Biochemist: One lysine stands out on our target, a Bacillales metallophosphoesterase: it projects from a helix and meets both chains of an antibody Fv.

The target sequence is: MKAKSILSIEDQIVQAKGNVVSDMDGEKVMLNITKGKYYNLGSVGGDIWELLQSPTTIGQVVMKLHEQYDVTEEQCERHVIQFIEKLLKEDLIILNSKEV

The starting Fv is: VH: EVQLVQSGAEVKKPGESLKISCKGSGYTFTVFYYGWVRQMPGKGLEWMGDIDSLALIIYYSEKFKVQVTISADKSISTAYLQWSSLKASDTAMYYCARTGDDGSGAYAYWGQGTLVTVSS VL: DIVMTQTPLSLSVTPGQPASISCRSSQSLFHRYLPTGLHWYLQKPGQSPQLLIYEVSNRFEGVPDRFSGSGSGTDFTLKISRVEAEDVGVYYCMQYHFISPTFGQGTKVEIK

This is the structural model for those sequences.
């Protein structure tokens, strides 16, 4: 049984507090103040991060990125889920279930 | 069949630059993470960093982030590891690896390795 | 960084006998939302590493059922129920609890 499937396209995510972001030549660089760690989000990761300023569903992120890239919806969803998982691993975002 | 084919062995001198490659085939290159793993002679595995091939977002180990550059060219399905100035201590085997389809972060597929020898 | 400590560092096994490898992390690998990112690899002599077990207990495609993984929190175990000659090599655990994974130092398994 694979427990990681608790992520759903209906789940809402939003930025956690305590991060300072700078735009460096179109790429977003983020400092997590508490950890003292830097993260380079790049341009695409920065675009995703901007969407997360307000509660946003994983499905909405997928739709937004799929409009921009010539990949299948399945490939785009896989990428978004992997990116969200990396942000969760670092406690950079907060996950809310659909039944708020 | 998923395959990762790395560039051939390198013999270099200290101070020289080097860019080694990892070409993916048998699948759509995008939407995966490609990691680089160092193995010094007689030593264990060390994660150096990985790259998101779609967004070209790079995650570095703190140990390696100022020593190497990770990049990719998705038009030719290739990830790269690069040094601007090699040191003798960079002598090692370097592996590239791709994450699996399950999203676990585990490296499911590995290249054959590139031996880099740096000596005076 | 999370330190992964494997024991033993070397293991000599009679063919057909079981083997057990321990991996301990310096911090809990529990995550509120994600499965435990603890993976096992085998590097056979002269070969690249290969994935054996992902997320503690899931066998990767093509891995024989004599390999099993277990554990939680900080303590994890890889078991080989009957060691075969092809199982010789160095076994590594790897955590991916944070964005920067780390490997254990490796356990060399030999046939005696």
């Amino acid at each position: 049984m694979k427990a990681k499937s608790i992520l759903s396209i209906e789940d809402q995510i939003v930025q956690a507090k305590g991060n300072v972001v700078s735009d460096m030549d179109g790429e977003k660089v983020m400092l997590n103040i508490t950890k003292g760690k830097y993260y380079n989000l790049g341009s695409v990761g920065g675009d995703i991060w901007e969407l997360l300023q307000s509660p946003t569903t994983i499905g909405q992120v997928v739709m937004k990125l799929h409009e921009q890239y010539d990949v299948t919806e399945e490939q785009c969803e896989r990428h978004v889920i992997q990116f969200i998982e990396k942000l969760l691993k670092e406690d950079l975002i907060i996950l809310n279930s659909k039944e708020v | 069949e998923v395959q990762l084919v790395q560039s051939g062995a390198e013999v270099k001198k200290p101070g020289e630059s080097l860019k080694i490659s990892c070409k993916g085939s048998g699948y759509t290159f995008t939407v995966f993470y490609y990691g680089w793993v160092r193995q010094m002679p007689g030593k264990g595995l060390e994660w150096m960093g990985d790259i998101d091939s779609l967004a070209l977002i790079i995650y570095y180990s703190e140990k390696f982030k100022v020593q190497v550059t990770i990049s990719a060219d998705k038009s030719i399905s290739t990830a790269y590891l690069q040094w601007s100035s090699l040191k003798a201590s960079d002598t090692a085997m370097y592996y590239c690896a791709r994450t699996g389809d399950d999203g676990s972060g585990a490296y499911a597929y590995w290249g054959q390795g590139t031996l880099v020898t740096v000596s005076s | 960084d999370i330190v992964m400590t494997q024991t033993p560092l070397s293991l000599s096994v009679t063919p057909g006998q079981p083997a057990s490898i321990s991996c301990r992390s310096s911090q809990s690998l529990f995550h509120r939302y994600l499965p435990t990112g603890l993976h096992w690899y085998l590097q056979k002599p002269g070969q690249s590493p290969q994935l054996l077990i992902y997320e503690v207990s899931n066998r990767f495609e093509g891995v024989p059922d004599r390999f099993s993984g277990s554990g939680s929190g900080t303590d994890f175990t890889l078991k080989i129920s009957r060691v075969e000659a092809e199982d010789v090599g160095v076994y590594y655990c790897m955590q991916y609890h944070f964005i920067s994974p780390t490997f254990g130092q490796g356990t060399k398994v030999e046939i005696k």

Structural biologist: That is target Lys86, numbering sequentially along each chain. All structures here are predicted, and the binding changes are computed from them rather than measured. Each round alters the parent sequence, meaning the best design so far.

Biochemist: Round one is heavy-chain Thr30Arg, at a CDR-H1 threonine with no consistent target contact. Does it damage binding?

Structural biologist: It does; predicted binding suffers. The arginine cannot be placed reliably, so the cause is uncertain, though its charge may be unwelcome near target Arg78.

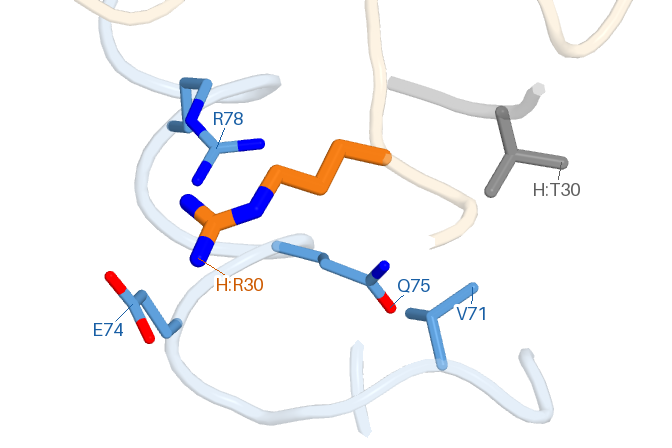
Heavy-chain Thr30Arg overlaid on the parent's pose, with the old side chain gray, the new one orange, and target Glu74, Gln75 and Arg78 blue. Only one of the repeated predictions is pictured each time, with dashes for its possible hydrogen bonds; the text counts only contacts that most of the models share.

Biochemist: Light-chain Leu34, in CDR-L1, rests against target Glu85, Leu88 and Lys89. Is Leu34His worth pursuing?

Structural biologist: No, it is predicted to bind worse. There is no dependable pose, but a polar ring may fit those side chains' hydrocarbon portions less well than leucine.

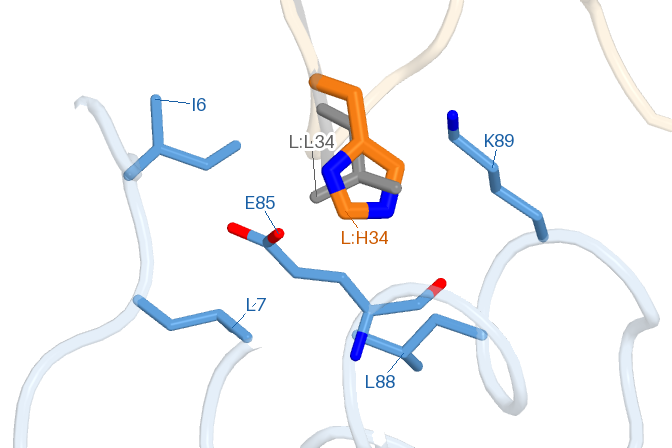
Light-chain Leu34His with target Glu85, Leu88 and Lys89.

Biochemist: Heavy-chain Ala55, in CDR-H2, touches target Val44. How does binding shift, if at all, with Ala55Phe?

Structural biologist: It shifts sharply upward in the prediction, and this becomes the parent sequence. The ring keeps target Val44 and reaches Leu65, Cys76, His79 and Val80, apparently filling a largely hydrophobic pocket that alanine leaves empty. Heavy-chain Thr30 also gains hydrogen bonds to target Gln75 and His79.

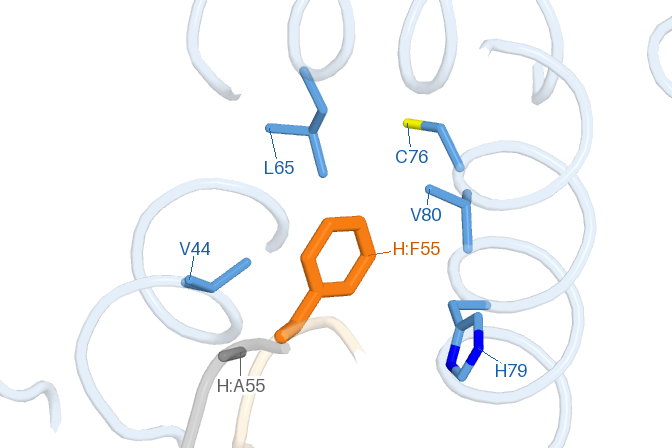
Heavy-chain Ala55Phe with target Val44, Leu65, Cys76, His79 and Val80.

Biochemist: Heavy-chain Val31, in CDR-H1, now leans on target Arg78 and hydrogen-bonds to it through its backbone. Assess whether Val31Asp damages binding.

Structural biologist: It doesn't; modelled binding improves, and the substitution is kept. Aspartate hydrogen-bonds to target Gln75, which valine's side chain cannot do, and its negative charge probably suits nearby Arg78.

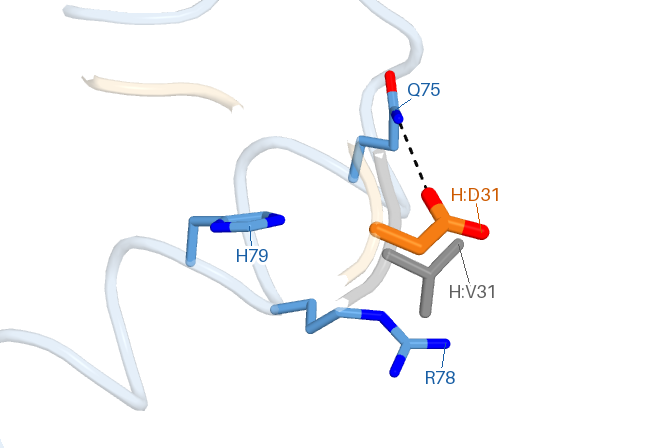
Heavy-chain Val31Asp with target Gln75, Arg78 and His79.

Biochemist: Round five combines heavy-chain Phe55Met, in the pocket, with light-chain His31Tyr and Leu34Asn. The CDR-L1 histidine touches target Leu88 and hydrogen-bonds to its backbone; the leucine still meets target Glu85, Leu88 and Lys89. Is this worth pursuing?

Structural biologist: No, predicted binding is far worse. Methionine loses target Leu65 and Val80. Both new light-chain residues touch target Lys89 but lose Leu88, although asparagine hydrogen-bonds to Glu85. Reduced hydrophobic contact is a likely cause, but no single substitution can be blamed.

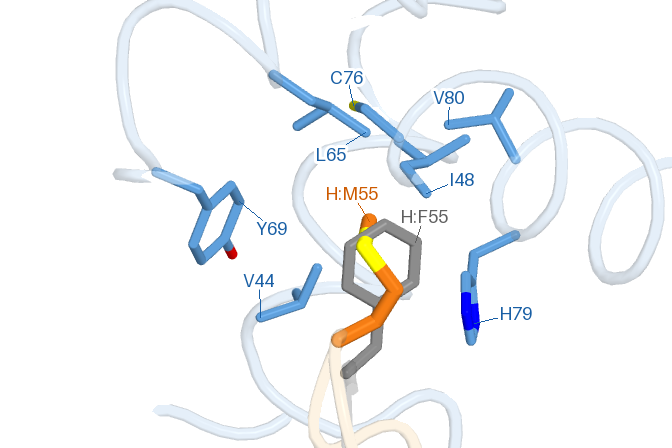
Heavy-chain Phe55Met with target Val44, Leu65, His79 and Val80.

Biochemist: Heavy-chain Leu54, in CDR-H2, lies against target Val71, Gln75 and His79. Does Leu54Ser shift binding?

Structural biologist: Computed binding falls steeply. Serine retains only the His79 contact, and seems too short and polar to cover this patch beside the pocket.

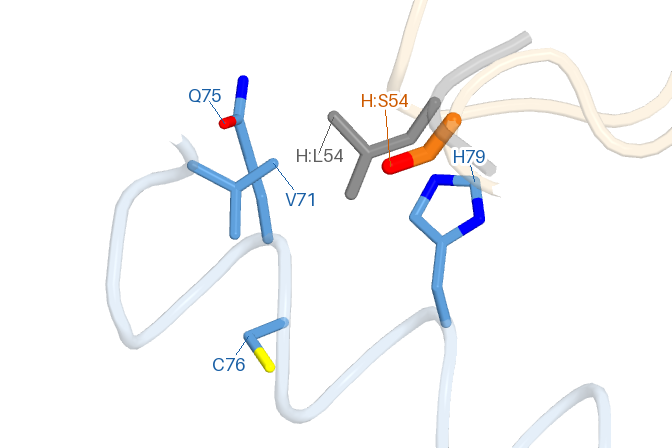
Heavy-chain Leu54Ser with target Val71, Gln75 and His79.

Biochemist: Next come heavy-chain Tyr33Ile and Ile57Asn with light-chain Phe98Glu. The tyrosine contacts target Gln82 and Lys86, the isoleucine target Phe83, and the phenylalanine grazes target Lys89 and Glu90. Do they damage binding?

Structural biologist: They don't; predicted binding is about level, and the parent sequence stays. The new isoleucine keeps target Gln82, asparagine hydrogen-bonds to the target's Gly45 backbone, and glutamate sits near the similarly charged target Glu90. Heavy-chain Asp50 gains a salt bridge to target Lys86, so gains and losses may cancel.

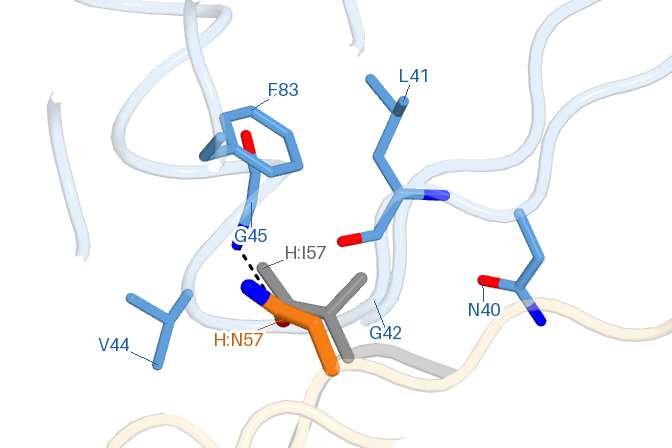
Heavy-chain Ile57Asn with target Leu41, Gly45 and Phe83.

Biochemist: Is heavy-chain Tyr33Thr alone worth pursuing, replacing that CDR-H1 ring against target Gln82 and Lys86?

Structural biologist: Not for binding; the prediction is essentially unchanged. Threonine only brushes Gln82, suggesting that the ring contributes little despite its contacts.

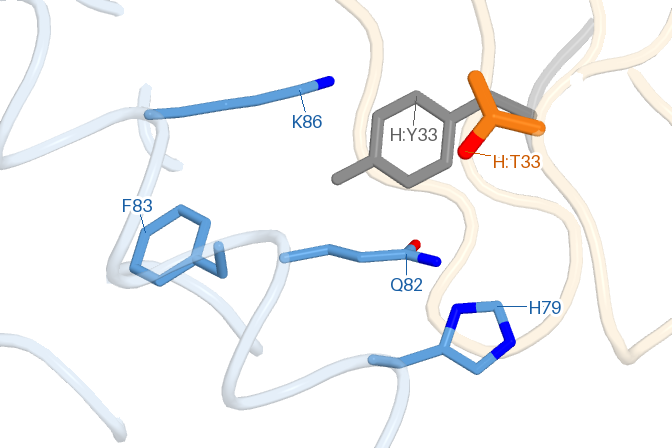
Heavy-chain Tyr33Thr with target Gln82 and Lys86.

Biochemist: Heavy-chain Asp102, in CDR-H3, touches target Lys2. Can you tell me how binding shifts, if at all, with Asp102Gln?

Structural biologist: It doesn't shift appreciably in the model, so aspartate stays. Glutamine just skims target Ala3; this terminal stretch may offer little to grip.

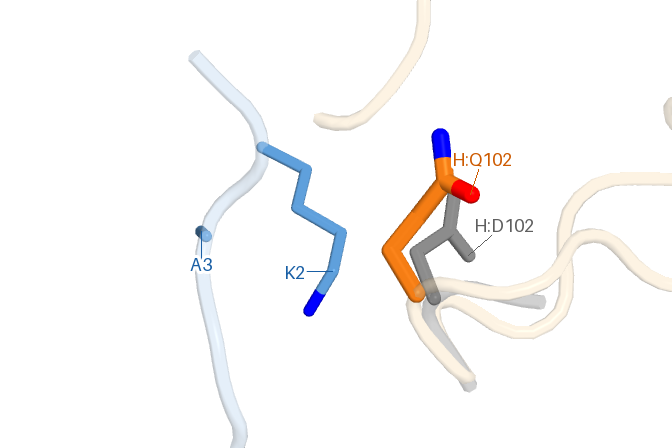
Heavy-chain Asp102Gln with target Lys2 and Ala3.

Biochemist: Round ten joins heavy-chain Ile57Thr and Ile58Thr, in CDR-H2, with light-chain Phe98Thr, in CDR-L3. The old residues respectively contact target Phe83, graze Asn40, and graze Lys89 and Glu90. Assess whether this damages binding.

Structural biologist: It doesn't; predicted binding improves, and all three enter the parent sequence. Heavy-chain Thr57 brushes target Leu41, heavy-chain Thr58 has no lasting contact, and light-chain Thr98 grazes the same pair as before. Elsewhere, heavy-chain Phe55 trades target Val80 for Tyr69, and light-chain Leu34 gains target Ile6. These contacts don't clearly explain the improvement, and no one threonine can take the credit.

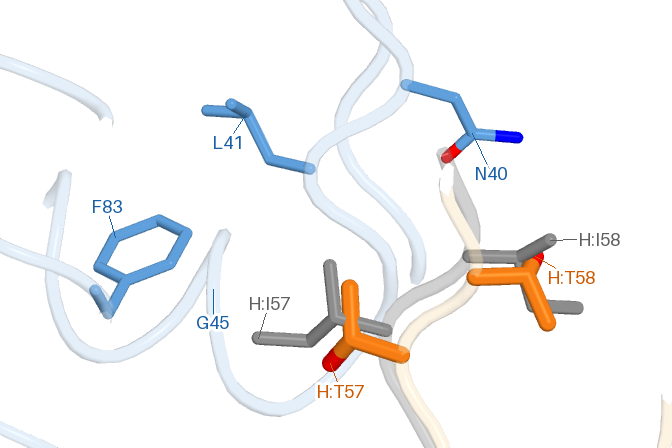
Heavy-chain Ile57Thr and Ile58Thr with target Asn40, Leu41 and Phe83.

Biochemist: Heavy-chain Phe55 now sits among target Val44, Tyr69 and His79. Is Phe55Ile worth pursuing?

Structural biologist: No, it is expected to bind worse. Isoleucine touches only Val44, as alanine does. Hydrophobicity alone seems insufficient without the ring's reach and flat face.

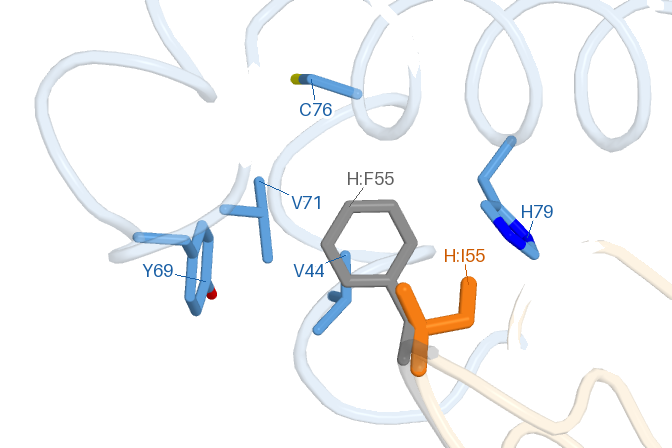
Heavy-chain Phe55Ile with target Val44, Tyr69 and His79.

Biochemist: Consider heavy-chain Asp31Asn and Phe32Arg with light-chain Ile99Leu. Both heavy-chain residues contact target Arg78, the aspartate also hydrogen-bonds to target Gln75, and the CDR-L3 isoleucine meets target Tyr39, Lys86 and Glu90. How does binding shift, if at all?

Structural biologist: Far downward, by prediction. Asparagine keeps the Gln75 hydrogen bond but loses the backbone one to Arg78, and leucine loses Tyr39. The new arginine puts positive charge beside target Arg78, so repulsion is plausible, though this round doesn't isolate it.

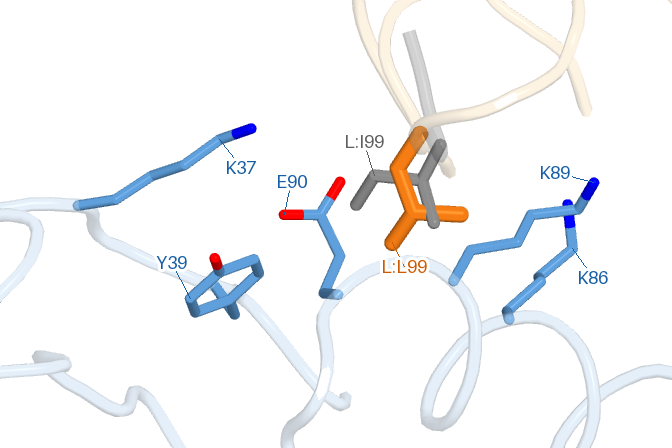
Light-chain Ile99Leu with target Tyr39, Lys86 and Glu90.

Biochemist: Heavy-chain Gly103, in CDR-H3, makes glancing contact with target Ala3, Lys4 and Glu85. Does Gly103Val damage binding?

Structural biologist: It doesn't; computed binding is stable, and glycine stays. Valine finds no regular partner on the target, so its bulk probably goes unused.

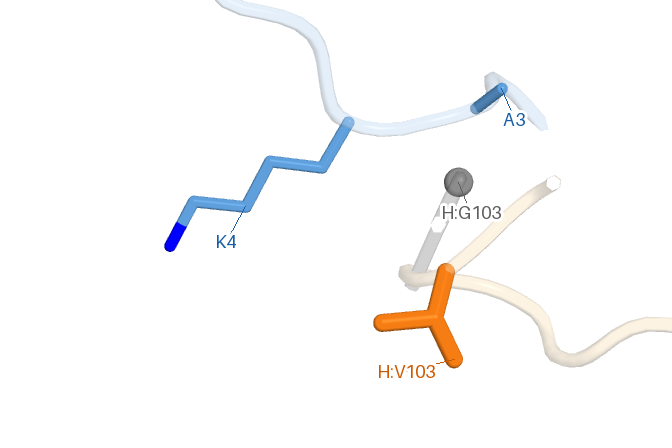
Heavy-chain Gly103Val with target Ala3 and Lys4.

Biochemist: Now take heavy-chain Tyr59Gln with light-chain His31Val and Tyr96Phe. The heavy-chain tyrosine rests on target Lys86, the histidine holds target Leu88, and the light-chain tyrosine hydrogen-bonds to target Lys86 and Lys89. Is this worth pursuing?

Structural biologist: No, modelled binding is much worse. Glutamine switches to the target's Asn40 backbone, valine leaves Leu88 for Lys89, and phenylalanine keeps only its backbone hydrogen bond to Lys89. Heavy-chain contacts with target Arg78 also thin out. The histidine is replaced in round five too, which makes its loss a suspect, but it is never changed alone.

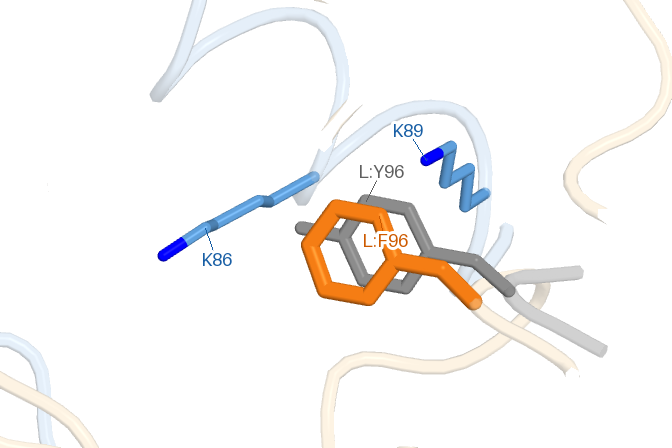
Light-chain Tyr96Phe with target Lys86 and Lys89.

Biochemist: Does binding shift with heavy-chain Tyr59Asp, replacing that CDR-H2 ring on target Lys86?

Structural biologist: Predicted binding hardly moves, and the parent sequence stands. The new aspartate and heavy-chain Asp50 both form salt bridges to Lys86, while light-chain Tyr96 loses its hydrogen bond there. Charge pairing may merely repay the lost contacts and the cost of shedding water.

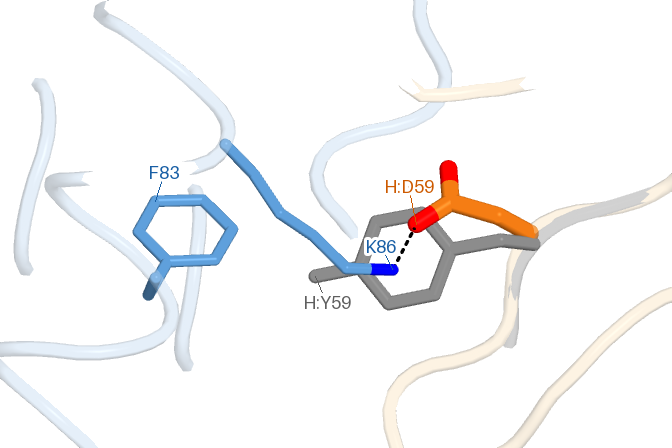
Heavy-chain Tyr59Asp with target Phe83 and Lys86.

Biochemist: Which design is best overall?

Structural biologist: The one from round ten, with heavy-chain Val31Asp, Ala55Phe, Ile57Thr and Ile58Thr and light-chain Phe98Thr. It is predicted to bind far better than the start, with a confidently modelled interface.

Its sequence is: VH: EVQLVQSGAEVKKPGESLKISCKGSGYTFTDFYYGWVRQMPGKGLEWMGDIDSLFLTTYYSEKFKVQVTISADKSISTAYLQWSSLKASDTAMYYCARTGDDGSGAYAYWGQGTLVTVSS VL: DIVMTQTPLSLSVTPGQPASISCRSSQSLFHRYLPTGLHWYLQKPGQSPQLLIYEVSNRFEGVPDRFSGSGSGTDFTLKISRVEAEDVGVYYCMQYHTISPTFGQGTKVEIK

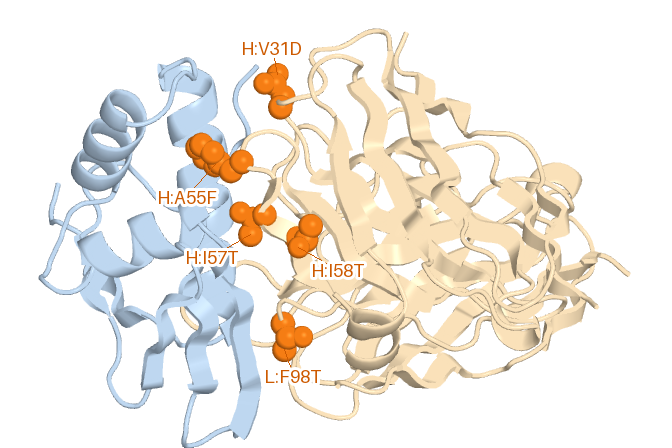
The whole final complex, with the target pale blue, the binder pale orange and side chains that differ from the start as orange spheres.

Biochemist: So what does this target want from a binder?

Structural biologist: Above all, the predictions favor an aromatic ring at heavy-chain 55, between target Val44 and His79, with a hydrophobic leucine beside it at heavy-chain 54. They also favor aspartate at heavy-chain 31, near target Gln75 and Arg78, and leucine at light-chain 34, against target Leu88 and Lys89. Light-chain His31, Tyr96 and Ile99, heavy-chain Phe32 and the three new threonines are supported only by combined substitutions.

Target Lys86, for all its prominence, accepts different partners, and heavy-chain 33, 59, 102 and 103 tolerate the single substitutions tried. The predictions argue against shrinking heavy-chain 54, removing the ring at heavy-chain 55, making light-chain 34 polar, or bringing positive charge near target Arg78.